# Side-chain replacements in an antibody against a Veg family protein

The starting design is an antibody Fv set against the strands and an adjoining loop of a Veg family protein from Bacillota.

Target: MNVDKVRSEIKSKEGKILHFKFNGSRNQIVEFEGEIIETYQAIFVVKLTDNNIKSFSYSDLITSSLEIFK

Starting design: VH: QVQLQESGGDLVKPGGSLRLSCAASGFTFGFNLMNWVRQAPGKGLEWLSSIFPNGIDINYADSVKGRFTISRDNAKNSLYLQMNSLRAEDTAVYYCARLLFSQGLDDDDDYWGQGTLVTVSS VL: QSALTQPPSASGSPGQSVTISCTGTSSNSIYFLYLSWYQQHPGKAPKLMIYEVSKRASGVPDRFSGSKSGNTASLTVSGLQAEDEADYFCSSYVKILIPVFGGGTKLTVL

Co-folded model of the target and the binder:
């Protein structure tokens, strides 16, 4: 999977509420819902349903540290 | 204990160039989005540019895009603004800032420097 | 032109309350999710007073309060004191990580 394809896919999902799964350290799994609100060259920005703002790299998706579900 | 110290403000002629620096201490500089904000004499605040911790993702105000370049050196805890093709309307106090943003992990305050004055005049 | 409009001035007597408004120019709801208020005394850097519409920054007295209704945010300063005389700016975002500032309101304590 290449970064350009992932960036394009993430850009196409801007404005949609999506389900995310983050595979953290020490086998911690966190699931949340959020909206992709902005995309940049190396990162994208998600607004969570609690209105917190998080950024993730496209590398997080490539390594499956972050997974997106509809 | 947090400190941001701008330097490099000077008197320059129109069309000239100037490089501002901002030295940071008392917080984890390399984890923070950093900003340049200016204030012309007697006027309001104008955001100019921001740079993400990765040093790659950058935003510019339309008023400075193409003339100003933001950069950072996380190893030196330093933020920079290269200003080219300076105009009289660029005369202002320039602030280095870490603006509070809702990430849920930081304190509930901003970090601002004291500002450095740039004067562009013939 | 700022996307956030403030009155150029406001005034009140010691002990009274004053409300300063900040109005967005669009229906973009993101302007008011992360709206902040800054106080600036002459020759000083801005000081954050209120963030996320109504949350007080560290060390800010509870006589400073923020609220919103529709496209308009409000800063209310109650129990006015002489040191409250300053410029007040609202701030929000046009993109979530690109801030914008209002033009400012000079508060005079009479």
């Amino acid at each position: 999977m290449n970064v350009d394809k992932v960036r394009s896919e993430i850009k196409s999902k801007e404005g949609k509420i999506l389900h995310f799964k983050f595979n953290g350290s020490r086998n911690q799994i966190v699931e949340f819902e959020g909206e992709i609100i902005e995309t940049y060259q190396a990162i994208f920005v998600v607004k969570l349903t609690d209105n917190n703002i998080k950024s993730f790299s496209y590398s997080d998706l490539i390594t499956s540290s972050l997974e997106i579900f509809k | 204990q947090v400190q941001l110290q701008e330097s490099g403000g000077d008197l320059v002629k129109p069309g000239g160039s100037l490089r501002l620096s901002c030295a940071a201490s008392g917080f984890t500089f390399g984890f923070n989005l950093m900003n340049w904000v200016r204030q012309a004499p007697g006027k309001g605040l104008e955001w100019l540019s921001s740079i993400f911790p990765n040093g790659i993702d950058i935003n510019y105000a339309d008023s400075v895009k193409g003339r100003f370049t933001i950069s950072r050196d996380n190893a030196k805890n330093s933020l920079y603004l290269q200003m080219n093709s300076l105009r009289a309307e660029d005369t202002a106090v320039y602030y280095c800032a870490r603006l509070l943003f809702s990430q849920g992990l930081d304190d509930d305050d901003d970090y601002w420097g004291q500002g450095t004055l740039v004067t562009v005049s013939s | 032109q700022s996307a956030l409009t403030q009155p150029p001035s406001a005034s009140g007597s010691p002990g009274q309350s004053v409300t300063i408004s900040c109005t967005g120019t669009s229906s973009n709801s993101i302007y008011f999710l992360y709206l902040s208020w800054y106080q600036q005394h002459p020759g000083k850097a801005p000081k954050l007073m209120i963030y996320e519409v109504s949350k007080r920054a560290s060390g800010v007295p509870d006589r400073f309060s923020g609220s919103k209704s529709g496209n308009t945010a409000s800063l209310t300063v109650s129990g006015l004191q002489a040191e409250d005389e300053a410029d007040y700016f609202c701030s929000s975002y046009v993109k979530i990580l690109i801030p914008v500032f209002g033009g400012g309101t000079k508060l005079t304590v009479l």

Antibody residues carry H: or L: for the heavy or light chain, numbered sequentially along each, while unprefixed residues are the target's. All structures and outcomes here come from prediction, not experiment.

CDR-H2 meets the target's loop, with H:Asp57 hydrogen-bonding to the backbone of Gln41, Ala42 and Ile43, and H:Phe52 resting against Tyr40 and Ile43. CDR-H3 reaches Ile53 and Lys54. In the light chain, CDR-L1 lies over Asn51 and Ile53, and CDR-L3 meets Ile37, Glu38 and Ile53. Each design below is compared with the parent, the best one so far.

## H:Asp109Leu

This replacement comes out ahead in the prediction. Neither side chain at this CDR-H3 position holds a steady contact with the target. Elsewhere, L:Tyr31 gains Ile37 and L:Tyr34 bonds to the Ile53 backbone, while H:Asp57 loses side-on contact with Gln41. Removing a charge from an acidic loop may help indirectly. This design becomes the parent.

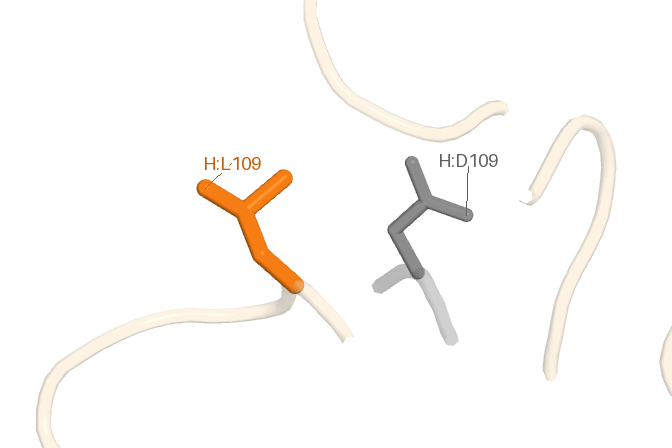
H:Asp109Leu, with the old side chain gray and the new one orange; target residues, blue in these close-ups, are too distant to appear. Throughout, dashed lines are the polar contacts of just the one model drawn; only those that persist from model to model count as bonds in the text.

## L:Ile30Leu

The design ranks worse. The CDR-L1 isoleucine touches Ile37, but leucine does not. L:Tyr31 also lets go of Ile37 and Ile53, and L:Tyr34 loses its bond to Ile53. Moving the side chain's branch point seems enough to unsettle the loop.

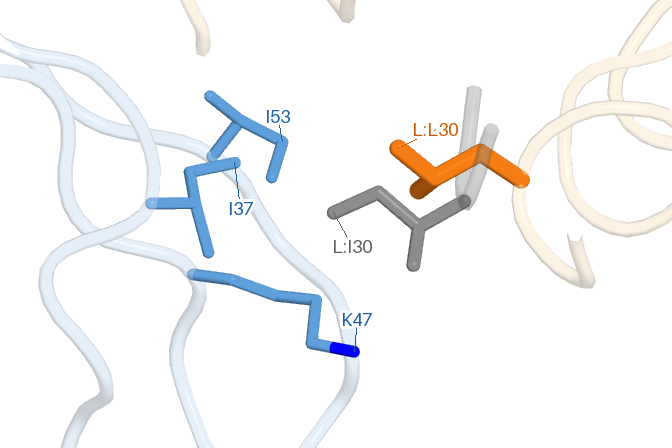
L:Ile30Leu beside the target's Ile37, Lys47 and Ile53.

## L:Ile98Asp

The calculation favors this change, and it is carried forward. Neither residue at this CDR-L3 position engages the target steadily, so the contacts leave the gain unexplained.

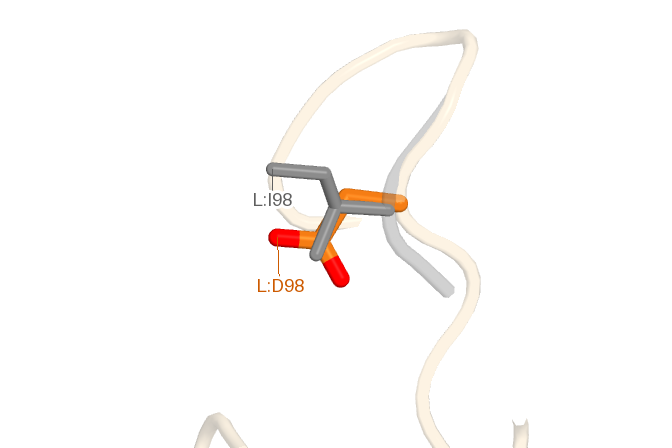
L:Ile98Asp, with no target residue close enough to draw.

## H:Asp108Ala

This design falls far behind, and the model cannot place it on the target with confidence. The aspartate has no lasting target contact, so its role may be to support the shape of CDR-H3.

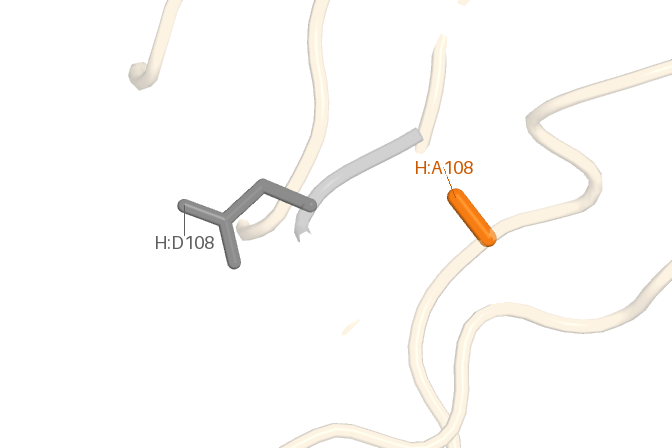
H:Asp108Ala laid onto the parent's pose, with no target residue nearby.

## H:Asp107Gly

Glycine here is disfavored by the calculation. Neither residue holds on to the target. H:Phe101 picks up Ser55 and L:Ile30 picks up Lys47, but L:Tyr31 no longer lies against Glu38. Glycine's flexibility may loosen CDR-H3.

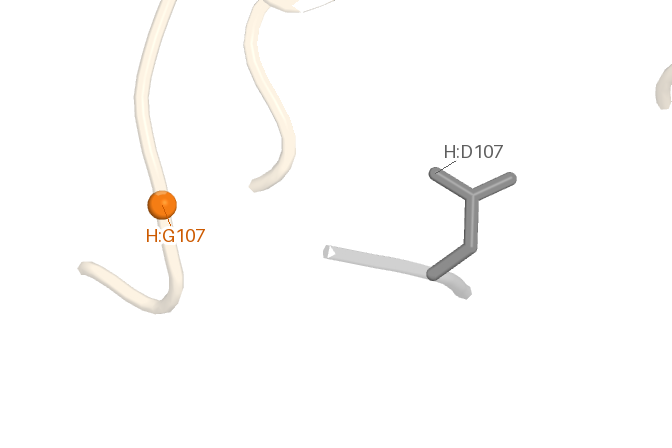
H:Asp107Gly, with the parent laid onto the new pose and no target residue nearby.

## L:Tyr34Ala

The design ranks far worse. This CDR-L1 tyrosine covers Ile53 and hydrogen-bonds to the backbone of Asn51 and Ile53, and alanine does none of that. Ring and hydroxyl disappear together, so this design alone cannot separate their contributions.

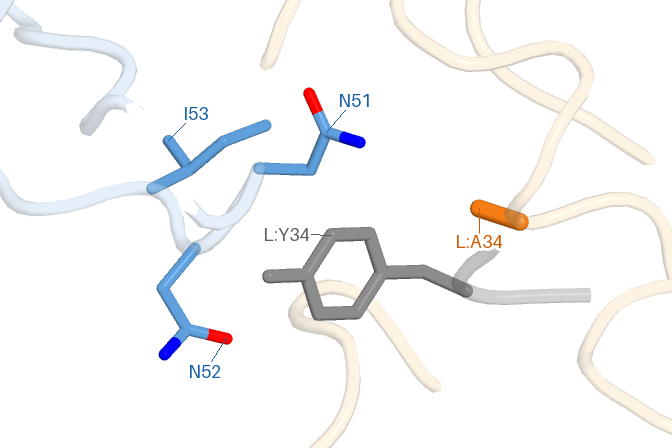
L:Tyr34Ala next to the target's Asn51, Asn52 and Ile53.

## L:Leu33Phe

The prediction is essentially unchanged, and the parent stays. Leucine and phenylalanine both lean against Asn51 from CDR-L1. That polar neighbor probably offers a larger hydrophobic group little extra.

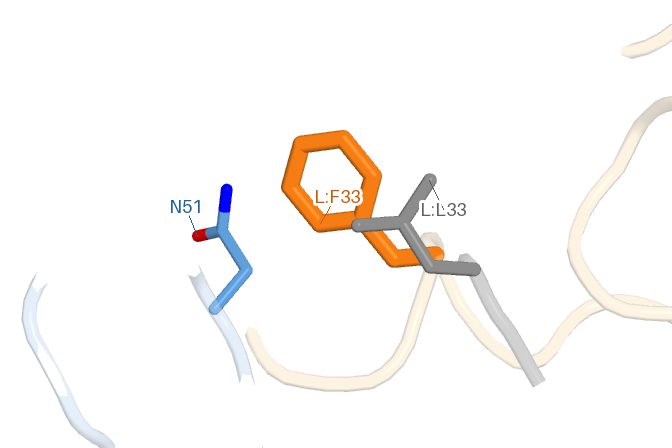
L:Leu33Phe beside the target's Asn51.

## H:Leu100Pro

Proline comes out ahead and joins the parent. Like the leucine, it has no steady target contact. However, the nearby H:Gln103 gains backbone hydrogen bonding with Ser55, and H:Ile56 reaches Ala42. Proline restricts the backbone and may hold CDR-H3 in a shape that suits the target strand.

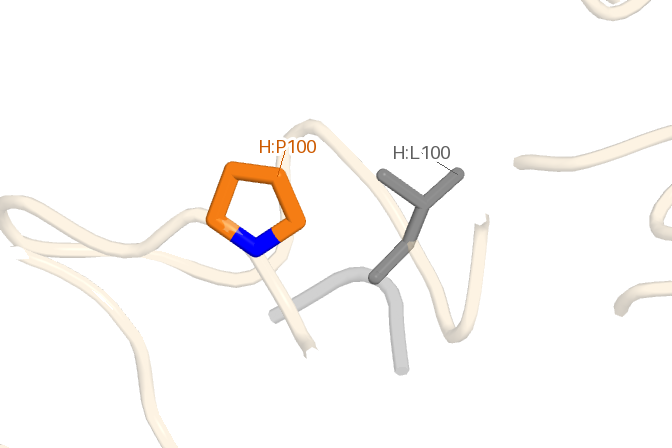
H:Leu100Pro, with the old binder laid onto the new pose and no target residue in range.

## L:Leu97Phe

This replacement is strongly disfavored. The CDR-L3 leucine sits against Tyr40, whereas phenylalanine meets Val45 instead. H:Phe52 and H:Asn59 take up Tyr40, but H:Ile56 loses Ala42, L:Tyr31 loses Ile37, and H:Gln103 loses some bonding to Ser55. The bulkier ring appears to shift the wider interface.

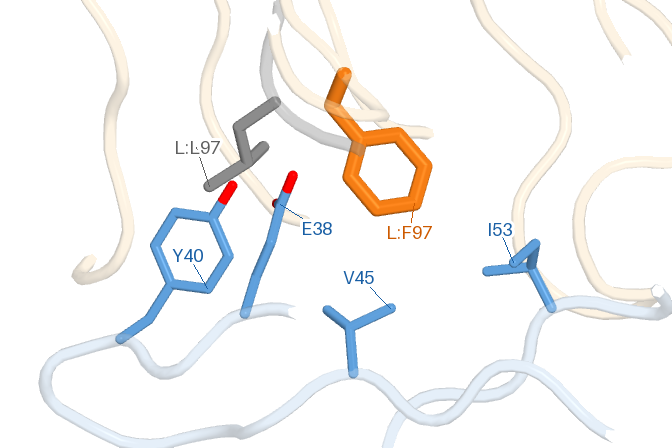
L:Leu97Phe among the target's Glu38, Tyr40, Val45 and Ile53.

## L:Ile96Val

Valine ranks worse. Both CDR-L3 residues bond to Glu38 through their backbone and touch Val45, but the shorter valine trades Tyr40 for contact with Glu38. Although L:Tyr34 regains a bond to Asn51, isoleucine's extra carbon probably fills this hydrophobic spot better.

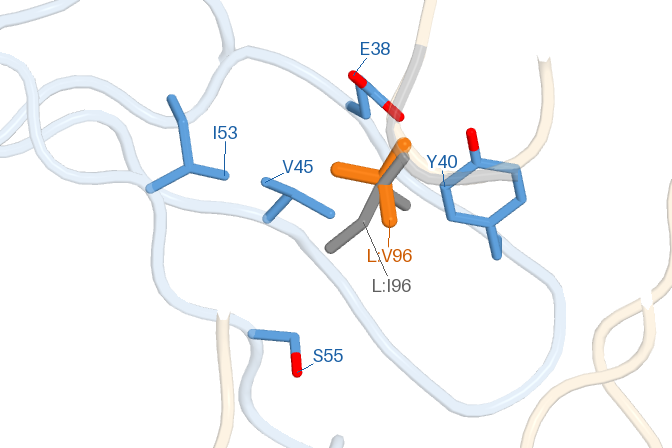
L:Ile96Val with the target's Glu38, Tyr40, Val45, Ile53 and Ser55.

## H:Asp57Ser

The design comes out far behind, with no reliable placement on the target. The aspartate nestles against Tyr40, Ala42 and Ile43 and bonds to the backbone from Gln41 to Ile43. A carboxylate suits a run of backbone NH groups, and serine's short, neutral side chain is probably a poor substitute.

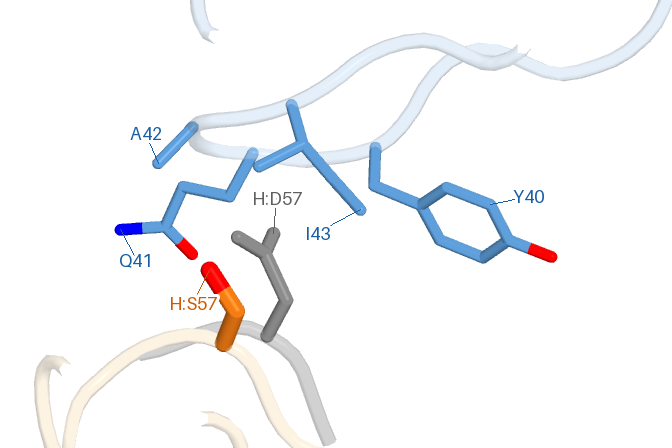
H:Asp57Ser laid onto the parent's pose, by the target's Tyr40, Gln41, Ala42 and Ile43.

## L:Tyr31Met

Methionine ranks far worse. The CDR-L1 tyrosine spans Ile37 and Ile53 and hydrogen-bonds to Glu38, while methionine keeps no steady contact. L:Ile96 also loses Val45. New contacts from H:Leu105 to Ile53 and from H:Asp57 to Gln41 do not appear to compensate.

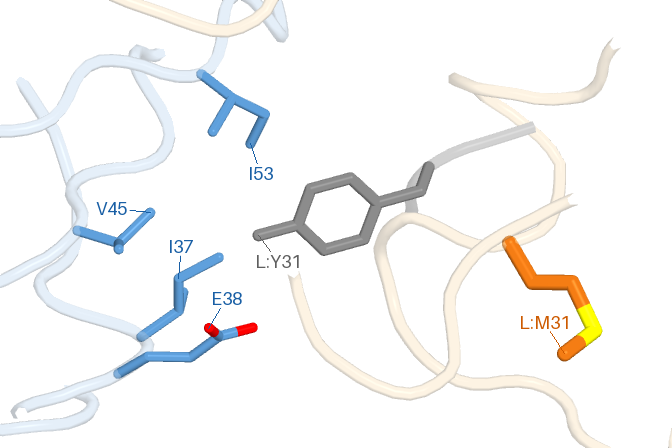
L:Tyr31Met near the target's Ile37, Glu38, Val45 and Ile53.

## H:Phe101Leu

The calculation strongly disfavors leucine here. The phenylalanine only grazes Ser55; leucine loses that contact, and H:Ile56 slips off Ala42. These small losses hardly explain the drop, so the ring may help organize CDR-H3.

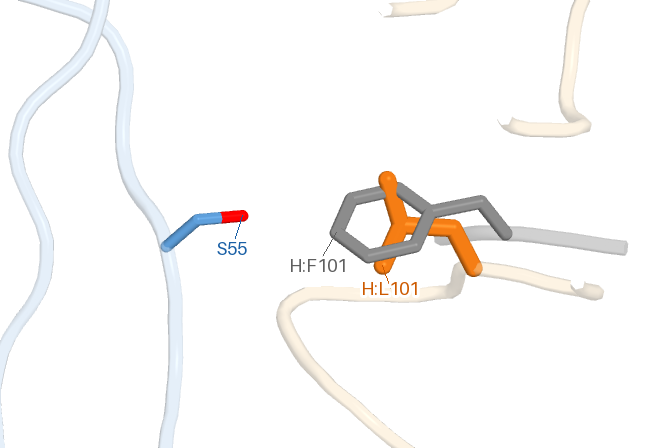
H:Phe101Leu near the target's Ser55.

## L:Tyr31Leu

This design also lands far behind. Leucine keeps none of tyrosine's contacts with Ile37, Glu38 and Ile53, and L:Ile96 swaps Val45 for Glu38. Together with methionine, this suggests that hydrophobicity alone is not enough: the site seems to need the ring, its hydroxyl or both.

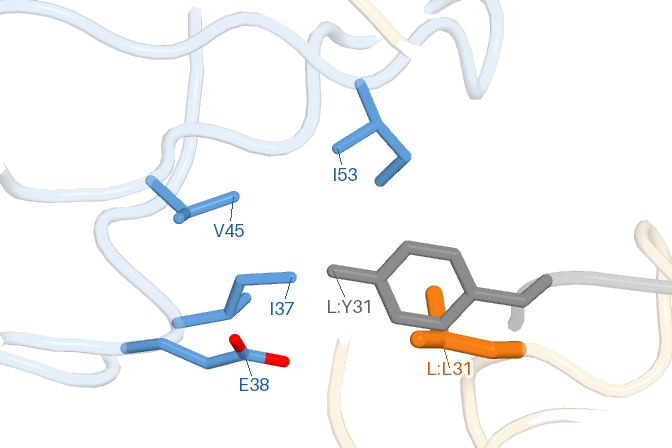
L:Tyr31Leu near the target's Ile37, Glu38, Val45 and Ile53.

## L:Tyr34Phe

Phenylalanine ranks about level with the parent, which is retained. The ring still covers Ile53, though the hydrogen bond to that residue's backbone is gone. H:Leu105 now touches and bonds to Ile53, while H:Gln103 releases Ser55 and L:Ile96 releases Val45. Set beside the alanine result, this suggests the ring matters more than the hydroxyl.

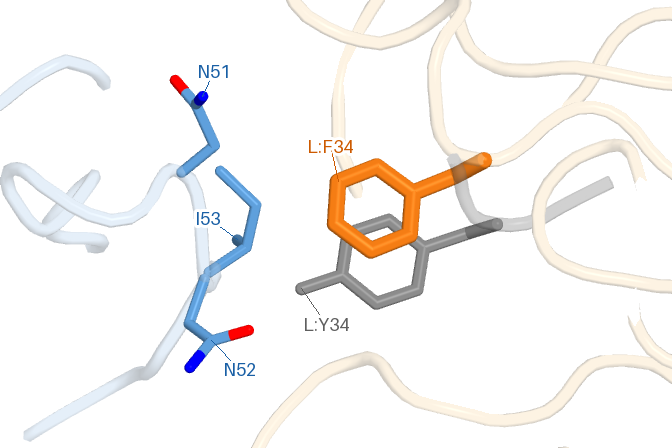
L:Tyr34Phe next to the target's Asn51, Asn52 and Ile53.

## L:Lys95Tyr

Tyrosine ranks far worse, and the model finds no convincing way to seat the antibody. The CDR-L3 lysine lies against Glu38, where its positive charge plausibly complements the acid. Tyrosine removes that charge and adds a rigid ring.

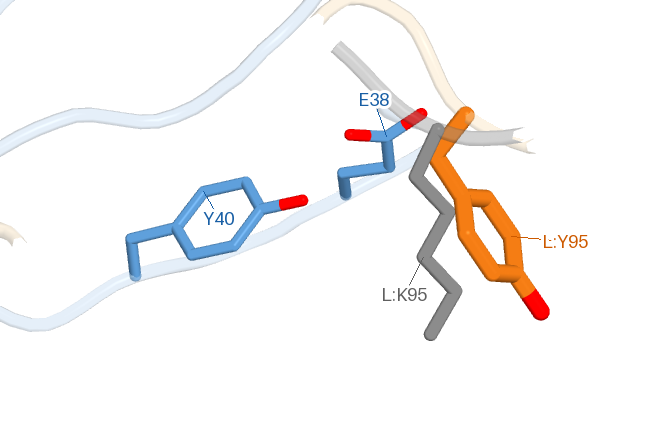
L:Lys95Tyr laid onto the parent's pose, by the target's Glu38 and Tyr40.

## H:Leu100Pro/H:Asp109Leu/L:Ile98Asp

The best design combines these replacements. It ranks far better than the start, and its predicted interface is confident. None of the new side chains holds a steady target contact, so their benefit is presumably indirect.

Final design: VH: QVQLQESGGDLVKPGGSLRLSCAASGFTFGFNLMNWVRQAPGKGLEWLSSIFPNGIDINYADSVKGRFTISRDNAKNSLYLQMNSLRAEDTAVYYCARLPFSQGLDDDLDYWGQGTLVTVSS VL: QSALTQPPSASGSPGQSVTISCTGTSSNSIYFLYLSWYQQHPGKAPKLMIYEVSKRASGVPDRFSGSKSGNTASLTVSGLQAEDEADYFCSSYVKILDPVFGGGTKLTVL

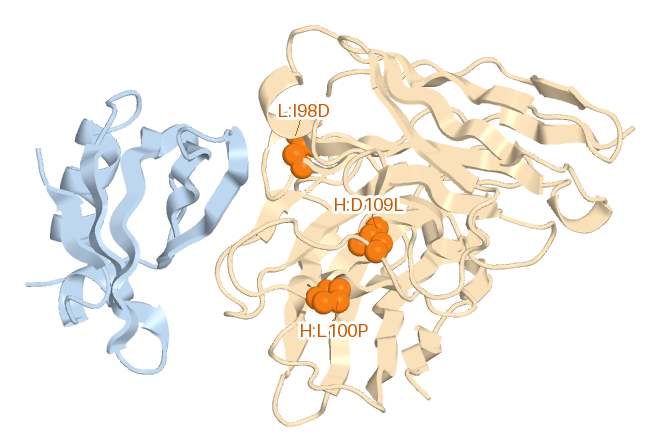
The final complex, with the target pale blue, the binder pale orange and the replaced side chains as orange spheres.

## What this target wants from a binder

The predictions favor an aspartate at H:57 to grip the backbone of the Gln41 to Ile43 stretch. Over the hydrophobic Ile37 and Ile53, they favor tyrosine at L:31, which also reaches Glu38, and an aromatic ring at L:34. In CDR-L3, they prefer lysine at L:95 beside Glu38, isoleucine at L:96 against Tyr40 and Val45, and leucine at L:97 against Tyr40.

Behind those contacts, the calculation favors proline at H:100, which accompanies backbone pairing between H:Gln103 and Ser55, along with leucine at H:109 and aspartate at L:98. L:33 accepts either leucine or phenylalanine.

The changes to avoid, by these predictions, are stripping the rings from L:31, L:34 or H:101, shortening H:57 or L:96, putting aromatics at L:95 or L:97, and exchanging L:Ile30 for leucine. H:Asp107 and H:Asp108 are also better kept, even though neither holds the target directly.